Interviewer: The target is a DUF4258 domain-containing protein from Thiothrix: MTPHQAKAILNDLASDGQRVFFTRHAEQRMVEREITRMQVLRCLQVGSFEEEPAKDARGNWAMRLRMFTAGEYIRVALAIDEDQHGNLAVIITVI

The starting nanobody, numbered sequentially along its chain, is: QVQLVESGGGLVQPRGSLRLSCAASGFTFSKYVMSWYRQAPGKEREMVSTIGFNGGSTNYSDSVKGRFTISRDNAKNTVYLHMNSLKPEDTAVYYCNAHRRNNGPWGQGTQVTVSS

Backbone model:
């Protein structure tokens, strides 16, 4: 998976929003950092790769994006996975 | 059988226009990200444009941005590349690629030649 292909997938998923899932850890980190769901979705759409897509040990495509917003950088670690309905994004943590 | 077939290449004058088509069969087209790549003689294959499976998300290489438009028609299982303001440096074999999760099929390519 190239960065351009990953970006196309993430843009499509983030525009719908229903195919983007947050782990409990990611939700806790968002509360701690005061990062909103909308900021995460926007990072998926317009963020820059800090870590380009690579296969993790489970065979999912893991990556990290960053975006400057509200006077600071936010970083979103995620994986692209698949279910019976197609591609989905799992937000692993927010930094 | 999984297949991608490019068409619409040819010889065109500089500043001319051309539309490439890539017809897909043998897989669920709407679940795939579609891309156009090109390879000029003696060069590595490079990304030209990518379109998301919903059709709304597009990306372009800097060398073609503003001149080329990617589109898809999921009802016809086809992706297009509209090429405007063509330049001699756009001369290449253009390849269609479908991608989902790990990888996906490639077409055999169509030649585009822009004469100076």
């Amino acid at each position: 998976m190239t960065p351009h292909q990953a970006k196309a997938i993430l843009n499509d998923l983030a525009s719908d929003g229903q195919r983007v899932f947050f782990t409990r850890h990611a939700e806790q980190r968002m509360v701690e950092r005061e990062i909103t769901r909308m900021q995460v979705l926007r990072c998926l759409q317009v963020g820059s790769f800090e870590e380009e897509p690579a296969k993790d040990a489970r065979g999912n495509w893991a990556m990290r994006l960053r975006m400057f917003t509200a006077g600071e950088y936010i970083r979103v670690a995620l994986a692209i996975d698949e279910d019976q309905h197609g591609n989905l994004a799992v937000i692993i943590t927010v930094i | 059988q999984v297949q991608l077939v490019e068409s619409g290449g040819g010889l065109v004058q500089p500043r001319g226009s051309l539309r490439l088509s890539c017809a897909a069969s043998g897989f669920t087209f709407s679940k795939y990200v579609m891309s156009w790549y090109r390879q000029a003689p003696g060069k590595e294959r490079e990304m030209v444009s990518t379109i998301g499976f919903n059709g709304g998300s597009t990306n372009y290489s800097d060398s073609v941005k503003g001149r080329f438009t990617i589109s898809r028609d999921n009802a016809k299982n086809t992706v297009y590349l509209h090429m405007n303001s063509l330049k001699p440096e756009d001369t290449a074999v253009y390849y269609c690629n479908a991608h989902r999760r790990n990888n996906g099929p490639w077409g055999q390519g169509t030649q585009v030649t822009v004469s100076s």

Designer: All structures and outcomes here are computed predictions, not measurements.

Interviewer: With Phe53→Met/Gly56→Arg, would the binder hold the target more firmly?

Designer: No, less firmly, by prediction. In CDR2, Phe53 rests against the target's Ile9, Asp12, Leu13 and Asn87, while Gly56 has no lasting contact. The mutant cannot be placed reliably, so the cause is unclear.

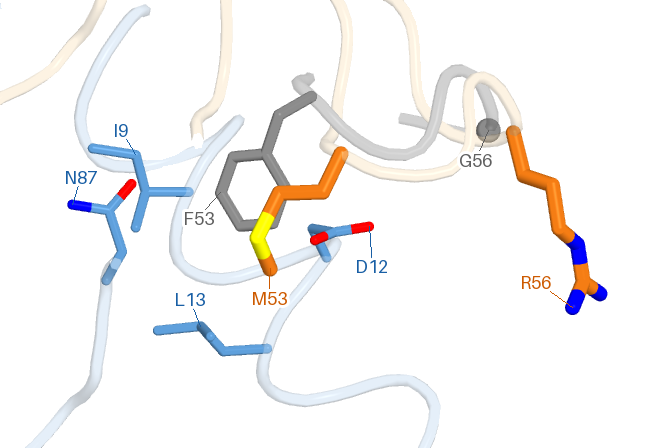
Phe53→Met/Gly56→Arg near target Ile9, Asp12 and Leu13, with old side chains gray, new ones orange and target residues blue. Dashes in these pictures mark polar contacts in a single prediction; the discussion ignores those that don't recur across predictions.

Interviewer: Would Lys31→Arg/Asn59→Arg/Arg100→Phe bind any differently?

Designer: Yes, more weakly, the prediction says. Lys31 and Asn59 only graze the target, but CDR3's Arg100 forms a salt bridge with its Glu82. Phenylalanine cannot, which may matter, though no dependable pose emerges.

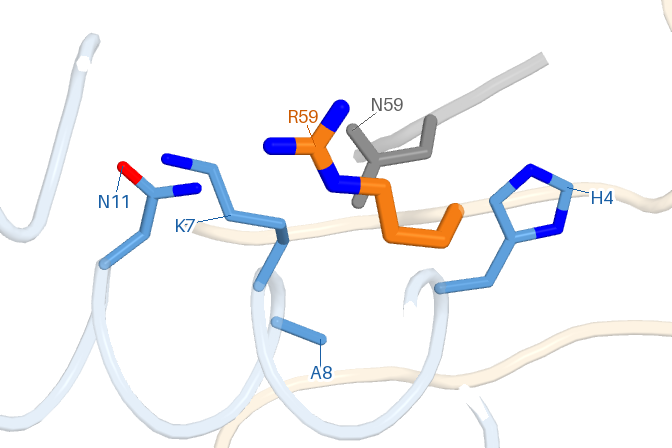
Asn59→Arg beside target His4, Lys7, Ala8 and Asn11.

Interviewer: Is binding worse or better with Phe53→Tyr/Ser57→His?

Designer: Predicted to be far worse, with the placement uncertain. Tyrosine adds a hydroxyl at a partly greasy patch, and histidine replaces a small serine that hydrogen-bonds to the target's Asn11. Either might fit poorly.

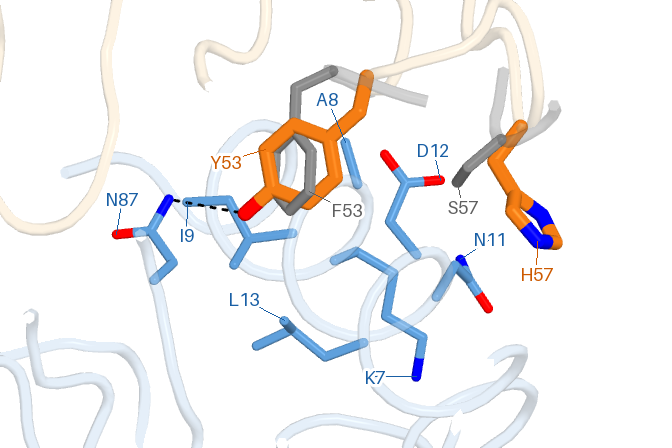
Phe53→Tyr/Ser57→His with target Ile9, Asn11, Asp12 and Leu13.

Interviewer: What happens with Thr50→Leu/Asn54→Tyr/His99→Ser?

Designer: Predicted binding deteriorates sharply, and no trustworthy pose remains. Thr50 skims the target's helix, Asn54 touches its Asp12, and His99 lies against its Met1 and Gln5. Added bulk in CDR2 or lost bulk at 99 could be responsible.

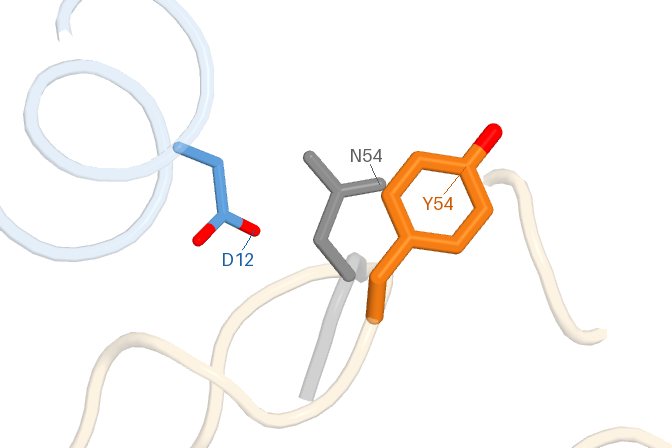
Asn54→Tyr beside target Asp12, overlaid on the earlier design's pose.

Interviewer: What's the outcome of Phe53→Met/His99→Phe/Arg100→Tyr?

Designer: A large predicted improvement, making this the current lead. Met53 keeps the backbone hydrogen bond to the target's Asp12 but touches fewer residues. Phe99 retains the target's Met1 and Gln5 and adds Ile9, plausibly suiting that greasy surface better than histidine. Tyr100 trades the Glu82 salt bridge for a hydrogen bond and reaches the target's Asn87. Meanwhile the binder's Arg101 switches its salt bridge from Asp81 to Glu82. No mutation can be credited alone.

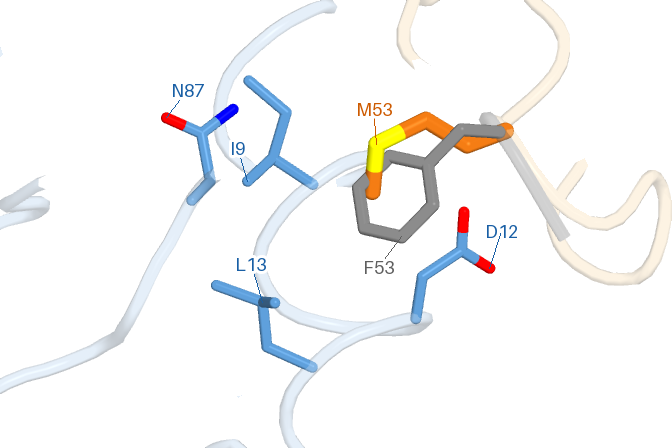
Phe53→Met with target Ile9, Asp12, Leu13 and Asn87.

Interviewer: Would Gly56→Asn/Arg101→Leu grip more firmly than the current lead?

Designer: No, less firmly in the prediction. Asn56 merely brushes the target's Asp12. Leu101 keeps a backbone hydrogen bond to the target's Trp61, but loses arginine's Glu82 salt bridge and hydrogen bonds to Asn60, Ile80, Asp81 and Asn87. A hydrocarbon side chain probably leaves this polar site unsatisfied.

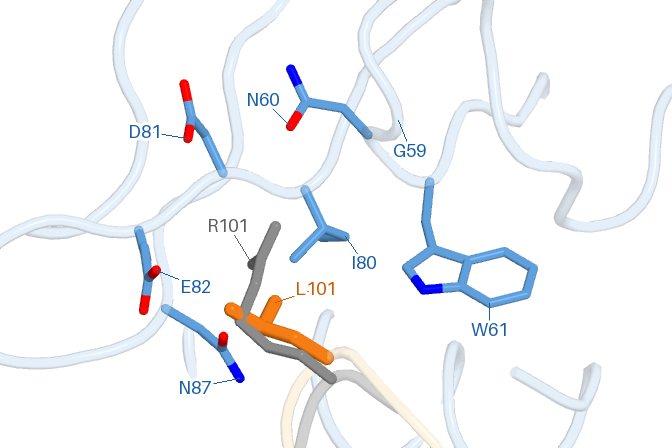
Arg101→Leu among target Asn60, Trp61, Asp81 and Glu82.

Interviewer: Would Asn54→Ser/Asn59→Ser change binding?

Designer: Yes, it is predicted to strengthen, and this becomes the current lead. Ser54 keeps the backbone hydrogen bond to the target's Asp12 and adds another, as suits a short hydroxyl beside a carboxylate. That may outweigh Ser59 giving up asparagine's hydrogen bond to the target's His4.

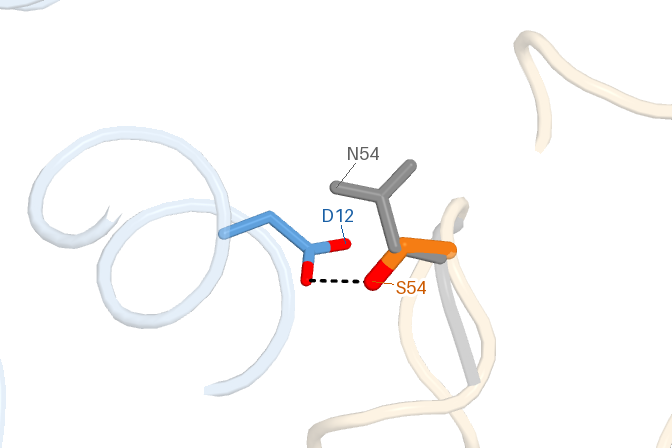
Asn54→Ser beside target Asp12.

Interviewer: Is Phe99→Arg/Tyr100→Arg/Asn103→Arg worse or better?

Designer: Far worse, as modelled, with no credible pose. Asn103 has no stable contact, but Phe99 covers the target's Met1, Gln5, Ile9 and Trp61, and Tyr100 engages its Glu82, Gly86 and Asn87. Clustered positive charges may be poor substitutes for those rings.

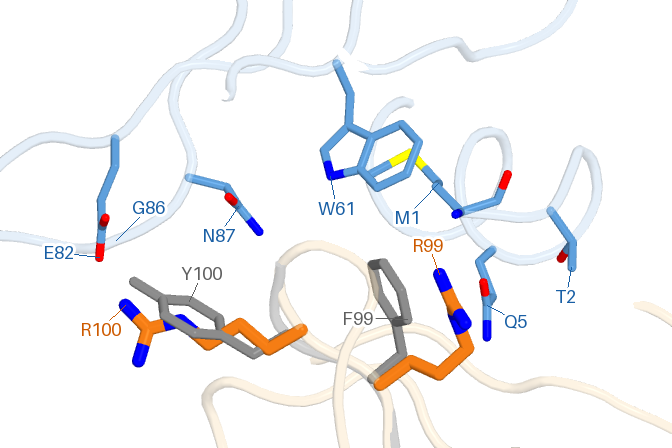
Phe99→Arg/Tyr100→Arg near target Met1, Trp61 and Glu82, overlaid on the earlier design's pose.

Interviewer: What happens when the binder carries Tyr100→Gln/Arg101→Leu?

Designer: Predicted binding falls steeply. Gln100 still hydrogen-bonds to the target's Glu82 but loses Gly86 and Asn87, while Leu101 only leans on Glu82. Keeping a hydrogen bond at 100 seems insufficient once the ring and arginine's polar network are gone.

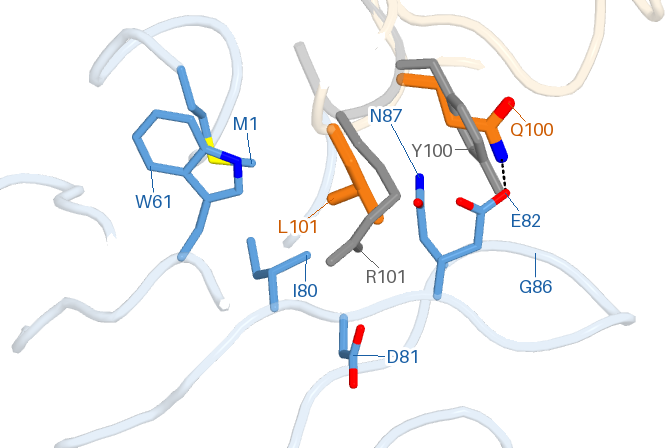
Tyr100→Gln/Arg101→Leu with target Trp61, Glu82, Gly86 and Asn87.

Interviewer: What's the outcome of Phe99→Arg/Asn102→Arg?

Designer: A large predicted reduction, in a different pose. Arg99 leaves phenylalanine's patch for a salt bridge with the target's Asp81. Arg102 bonds to the backbone of the target's Gly59, where asparagine bonded to Lys55. The new polar contacts apparently cannot make up for the original fit.

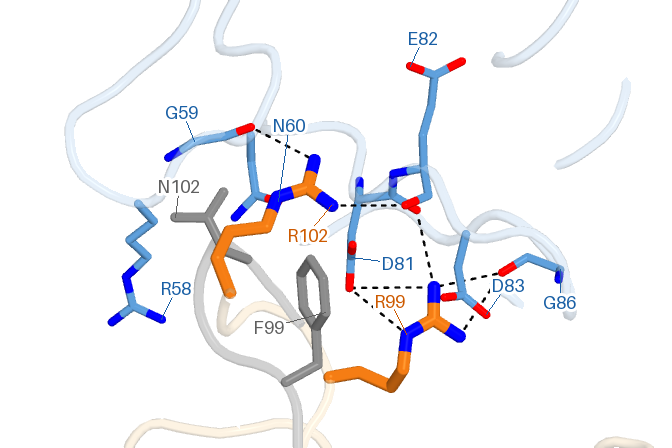
Phe99→Arg/Asn102→Arg near target Gly59 and Asp81, with the old binder overlaid on the new pose.

Interviewer: Would Lys31→Arg/Gly104→Ser hold on more firmly?

Designer: Yes, the prediction is firmer, so this is now the current lead. In CDR1, lysine only grazes the target's His85, whereas Arg31 hydrogen-bonds to its Gln84 backbone and rests on Gly86. The binder's Asn97 regains a hydrogen bond to the target's Gln5, though some packing is lost elsewhere. Position 104 has no persistent contact either way, so arginine's reach is the likelier explanation, though it is never tested alone.

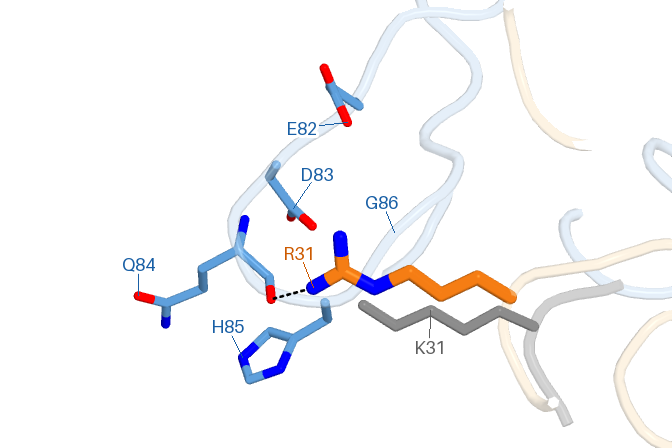
Lys31→Arg beside target Gln84, His85 and Gly86.

Interviewer: Would Tyr100→Met/Arg101→Asn bind differently?

Designer: Yes, far more weakly by prediction, and without a reliable placement. Methionine lacks tyrosine's hydroxyl for the target's Glu82. Asparagine is polar, but uncharged and probably too short to span the target's Gly59, Ile80 and Glu82 as arginine does.

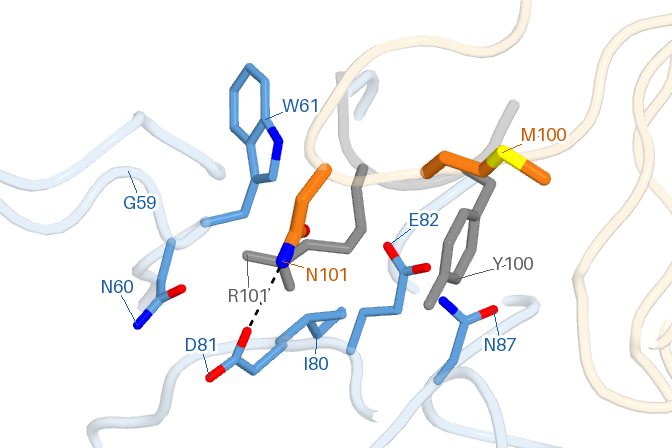
Tyr100→Met/Arg101→Asn with target Gly59, Ile80, Glu82 and Asn87.

Interviewer: Is binding worse or better with Thr50→Asp/Gly56→Asp?

Designer: Predicted to be much worse. Asp50 gains hydrogen bonds to the target's Thr2 and His4, where threonine made only glancing contact, and Asp56 loses glycine's faint touch on its Asp12. The contacts don't explain the drop, though burying a charge or repelling Asp12 could be costly.

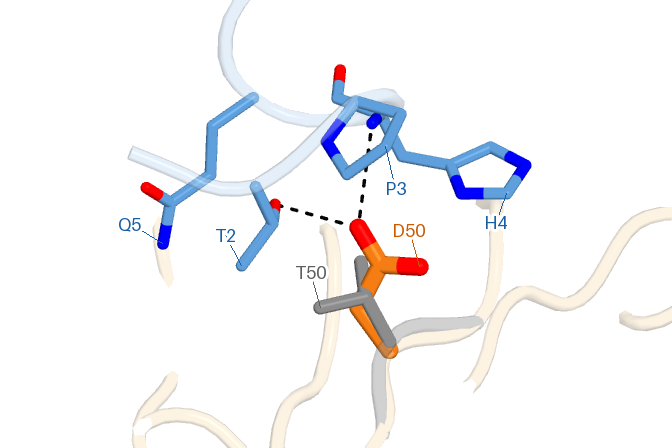
Thr50→Asp near target Thr2 and His4, with the old binder overlaid on the new pose.

Interviewer: What happens with Thr50→His/Met53→Trp?

Designer: Binding is expected to deteriorate greatly. His50 settles against the target's His4, and Trp53 keeps methionine's contacts while adding its Asn87. The binder's Val33 loses the target's Gln5, but that hardly accounts for the result. The larger rings might strain the fit.

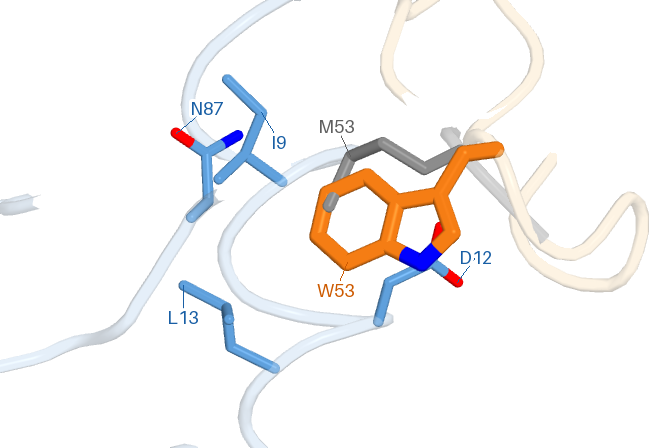
Met53→Trp with target Ile9, Asp12, Leu13 and Asn87.

Interviewer: What's the outcome of Arg31→Thr/Tyr100→Asn/Asn102→Ile?

Designer: A steep predicted reduction. Thr31 loses the target's Gln84 and Gly86, Asn100 holds no lasting contact, and Ile102 cannot hydrogen-bond to its Lys55. Shorter or nonpolar side chains seem to release this side of the interface.

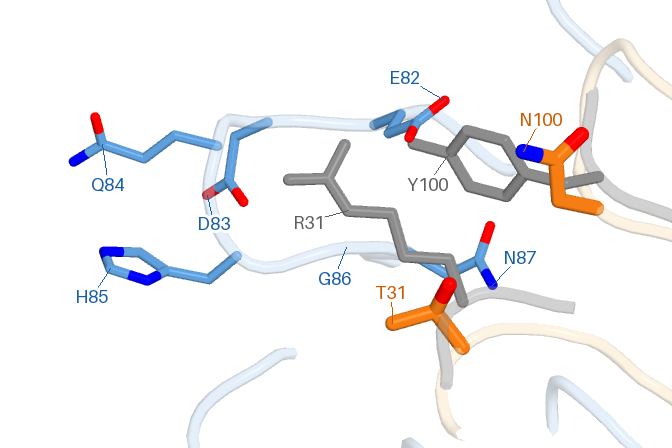
Arg31→Thr/Tyr100→Asn near target Glu82, Gln84, Gly86 and Asn87.

Interviewer: Would Arg101→Lys/Asn102→Lys give a firmer hold?

Designer: No, a far looser one is predicted. Lys101 preserves the salt bridge to the target's Glu82 but loses the hydrogen bonds to Gly59, Asn60, Trp61 and Ile80. Charge alone seems no substitute for arginine's branched hydrogen-bonding tip. Lys102 also loses the bond to the target's Lys55 and may repel it.

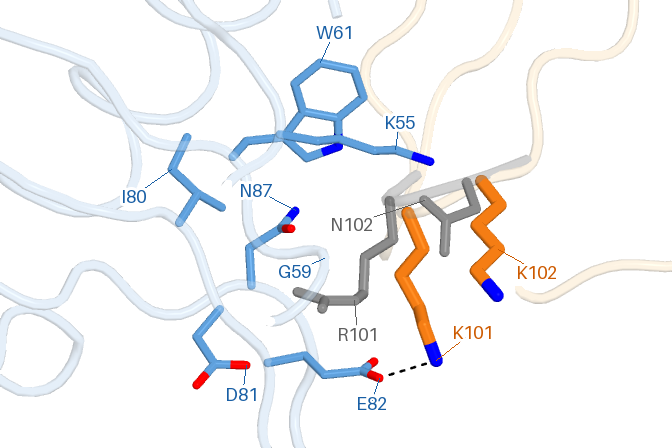
Arg101→Lys/Asn102→Lys with target Lys55, Gly59, Ile80 and Glu82.

Interviewer: Would Ser54→Val/Phe99→Ser/Tyr100→Met bind any differently?

Designer: Yes, far more weakly in the prediction, with no convincing pose. Valine lacks serine's hydroxyl for the target's Asp12, Ser99 offers little surface for its Met1 and Trp61, and Met100 is a poor hydrogen-bond partner for its Glu82. Any of these could contribute.

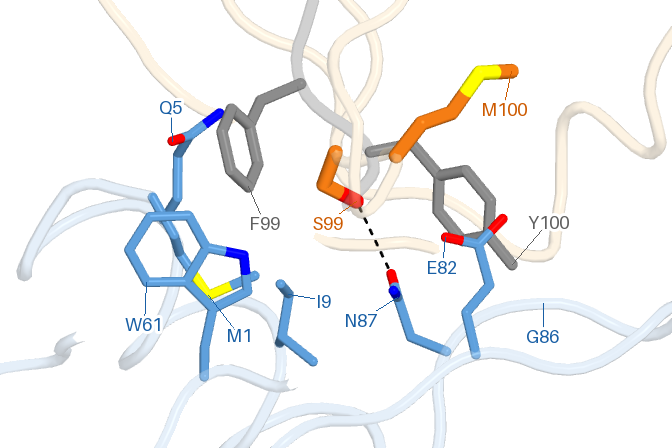
Phe99→Ser/Tyr100→Met with target Met1, Gln5, Trp61 and Glu82.

Interviewer: Which design comes out best overall?

Designer: The current lead, carrying Lys31→Arg/Phe53→Met/Asn54→Ser/Asn59→Ser/His99→Phe/Arg100→Tyr/Gly104→Ser. Its interface is modelled with confidence, and it is predicted to bind far better than the start.

Its sequence is: QVQLVESGGGLVQPRGSLRLSCAASGFTFSRYVMSWYRQAPGKEREMVSTIGMSGGSTSYSDSVKGRFTISRDNAKNTVYLHMNSLKPEDTAVYYCNAFYRNNSPWGQGTQVTVSS

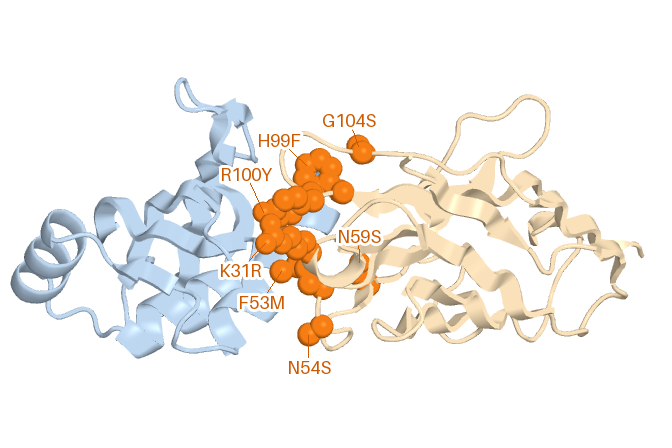
The whole final complex, target pale blue and binder pale orange, with side chains that differ from the start as orange spheres.

Interviewer: So what does this target want from a binder?

Designer: The predictions favor a CDR3 with phenylalanine at 99 against the target's Met1, Gln5 and Trp61, and tyrosine at 100, bonding to Glu82 while covering Gly86 and Asn87. They favor arginine at 101, combining a Glu82 salt bridge with hydrogen bonds to the surrounding backbone, and neutral, polar asparagine at 102 for Lys55.

Along the target's helix, they favor greasy methionine at binder position 53 over Ile9 and Leu13, and small, polar serine at 54 for Asp12, supported by the unchanged Val33, Met47 and Asn97. Arginine at 31 reaches the target's Gln84 loop.

They disfavor replacing Arg101, even with lysine, removing the rings at 99 and 100, and putting bulk or charge at 50 and 56. Every mutant changes several positions, so these preferences are inferences, and extra contacts alone do not guarantee better predicted binding.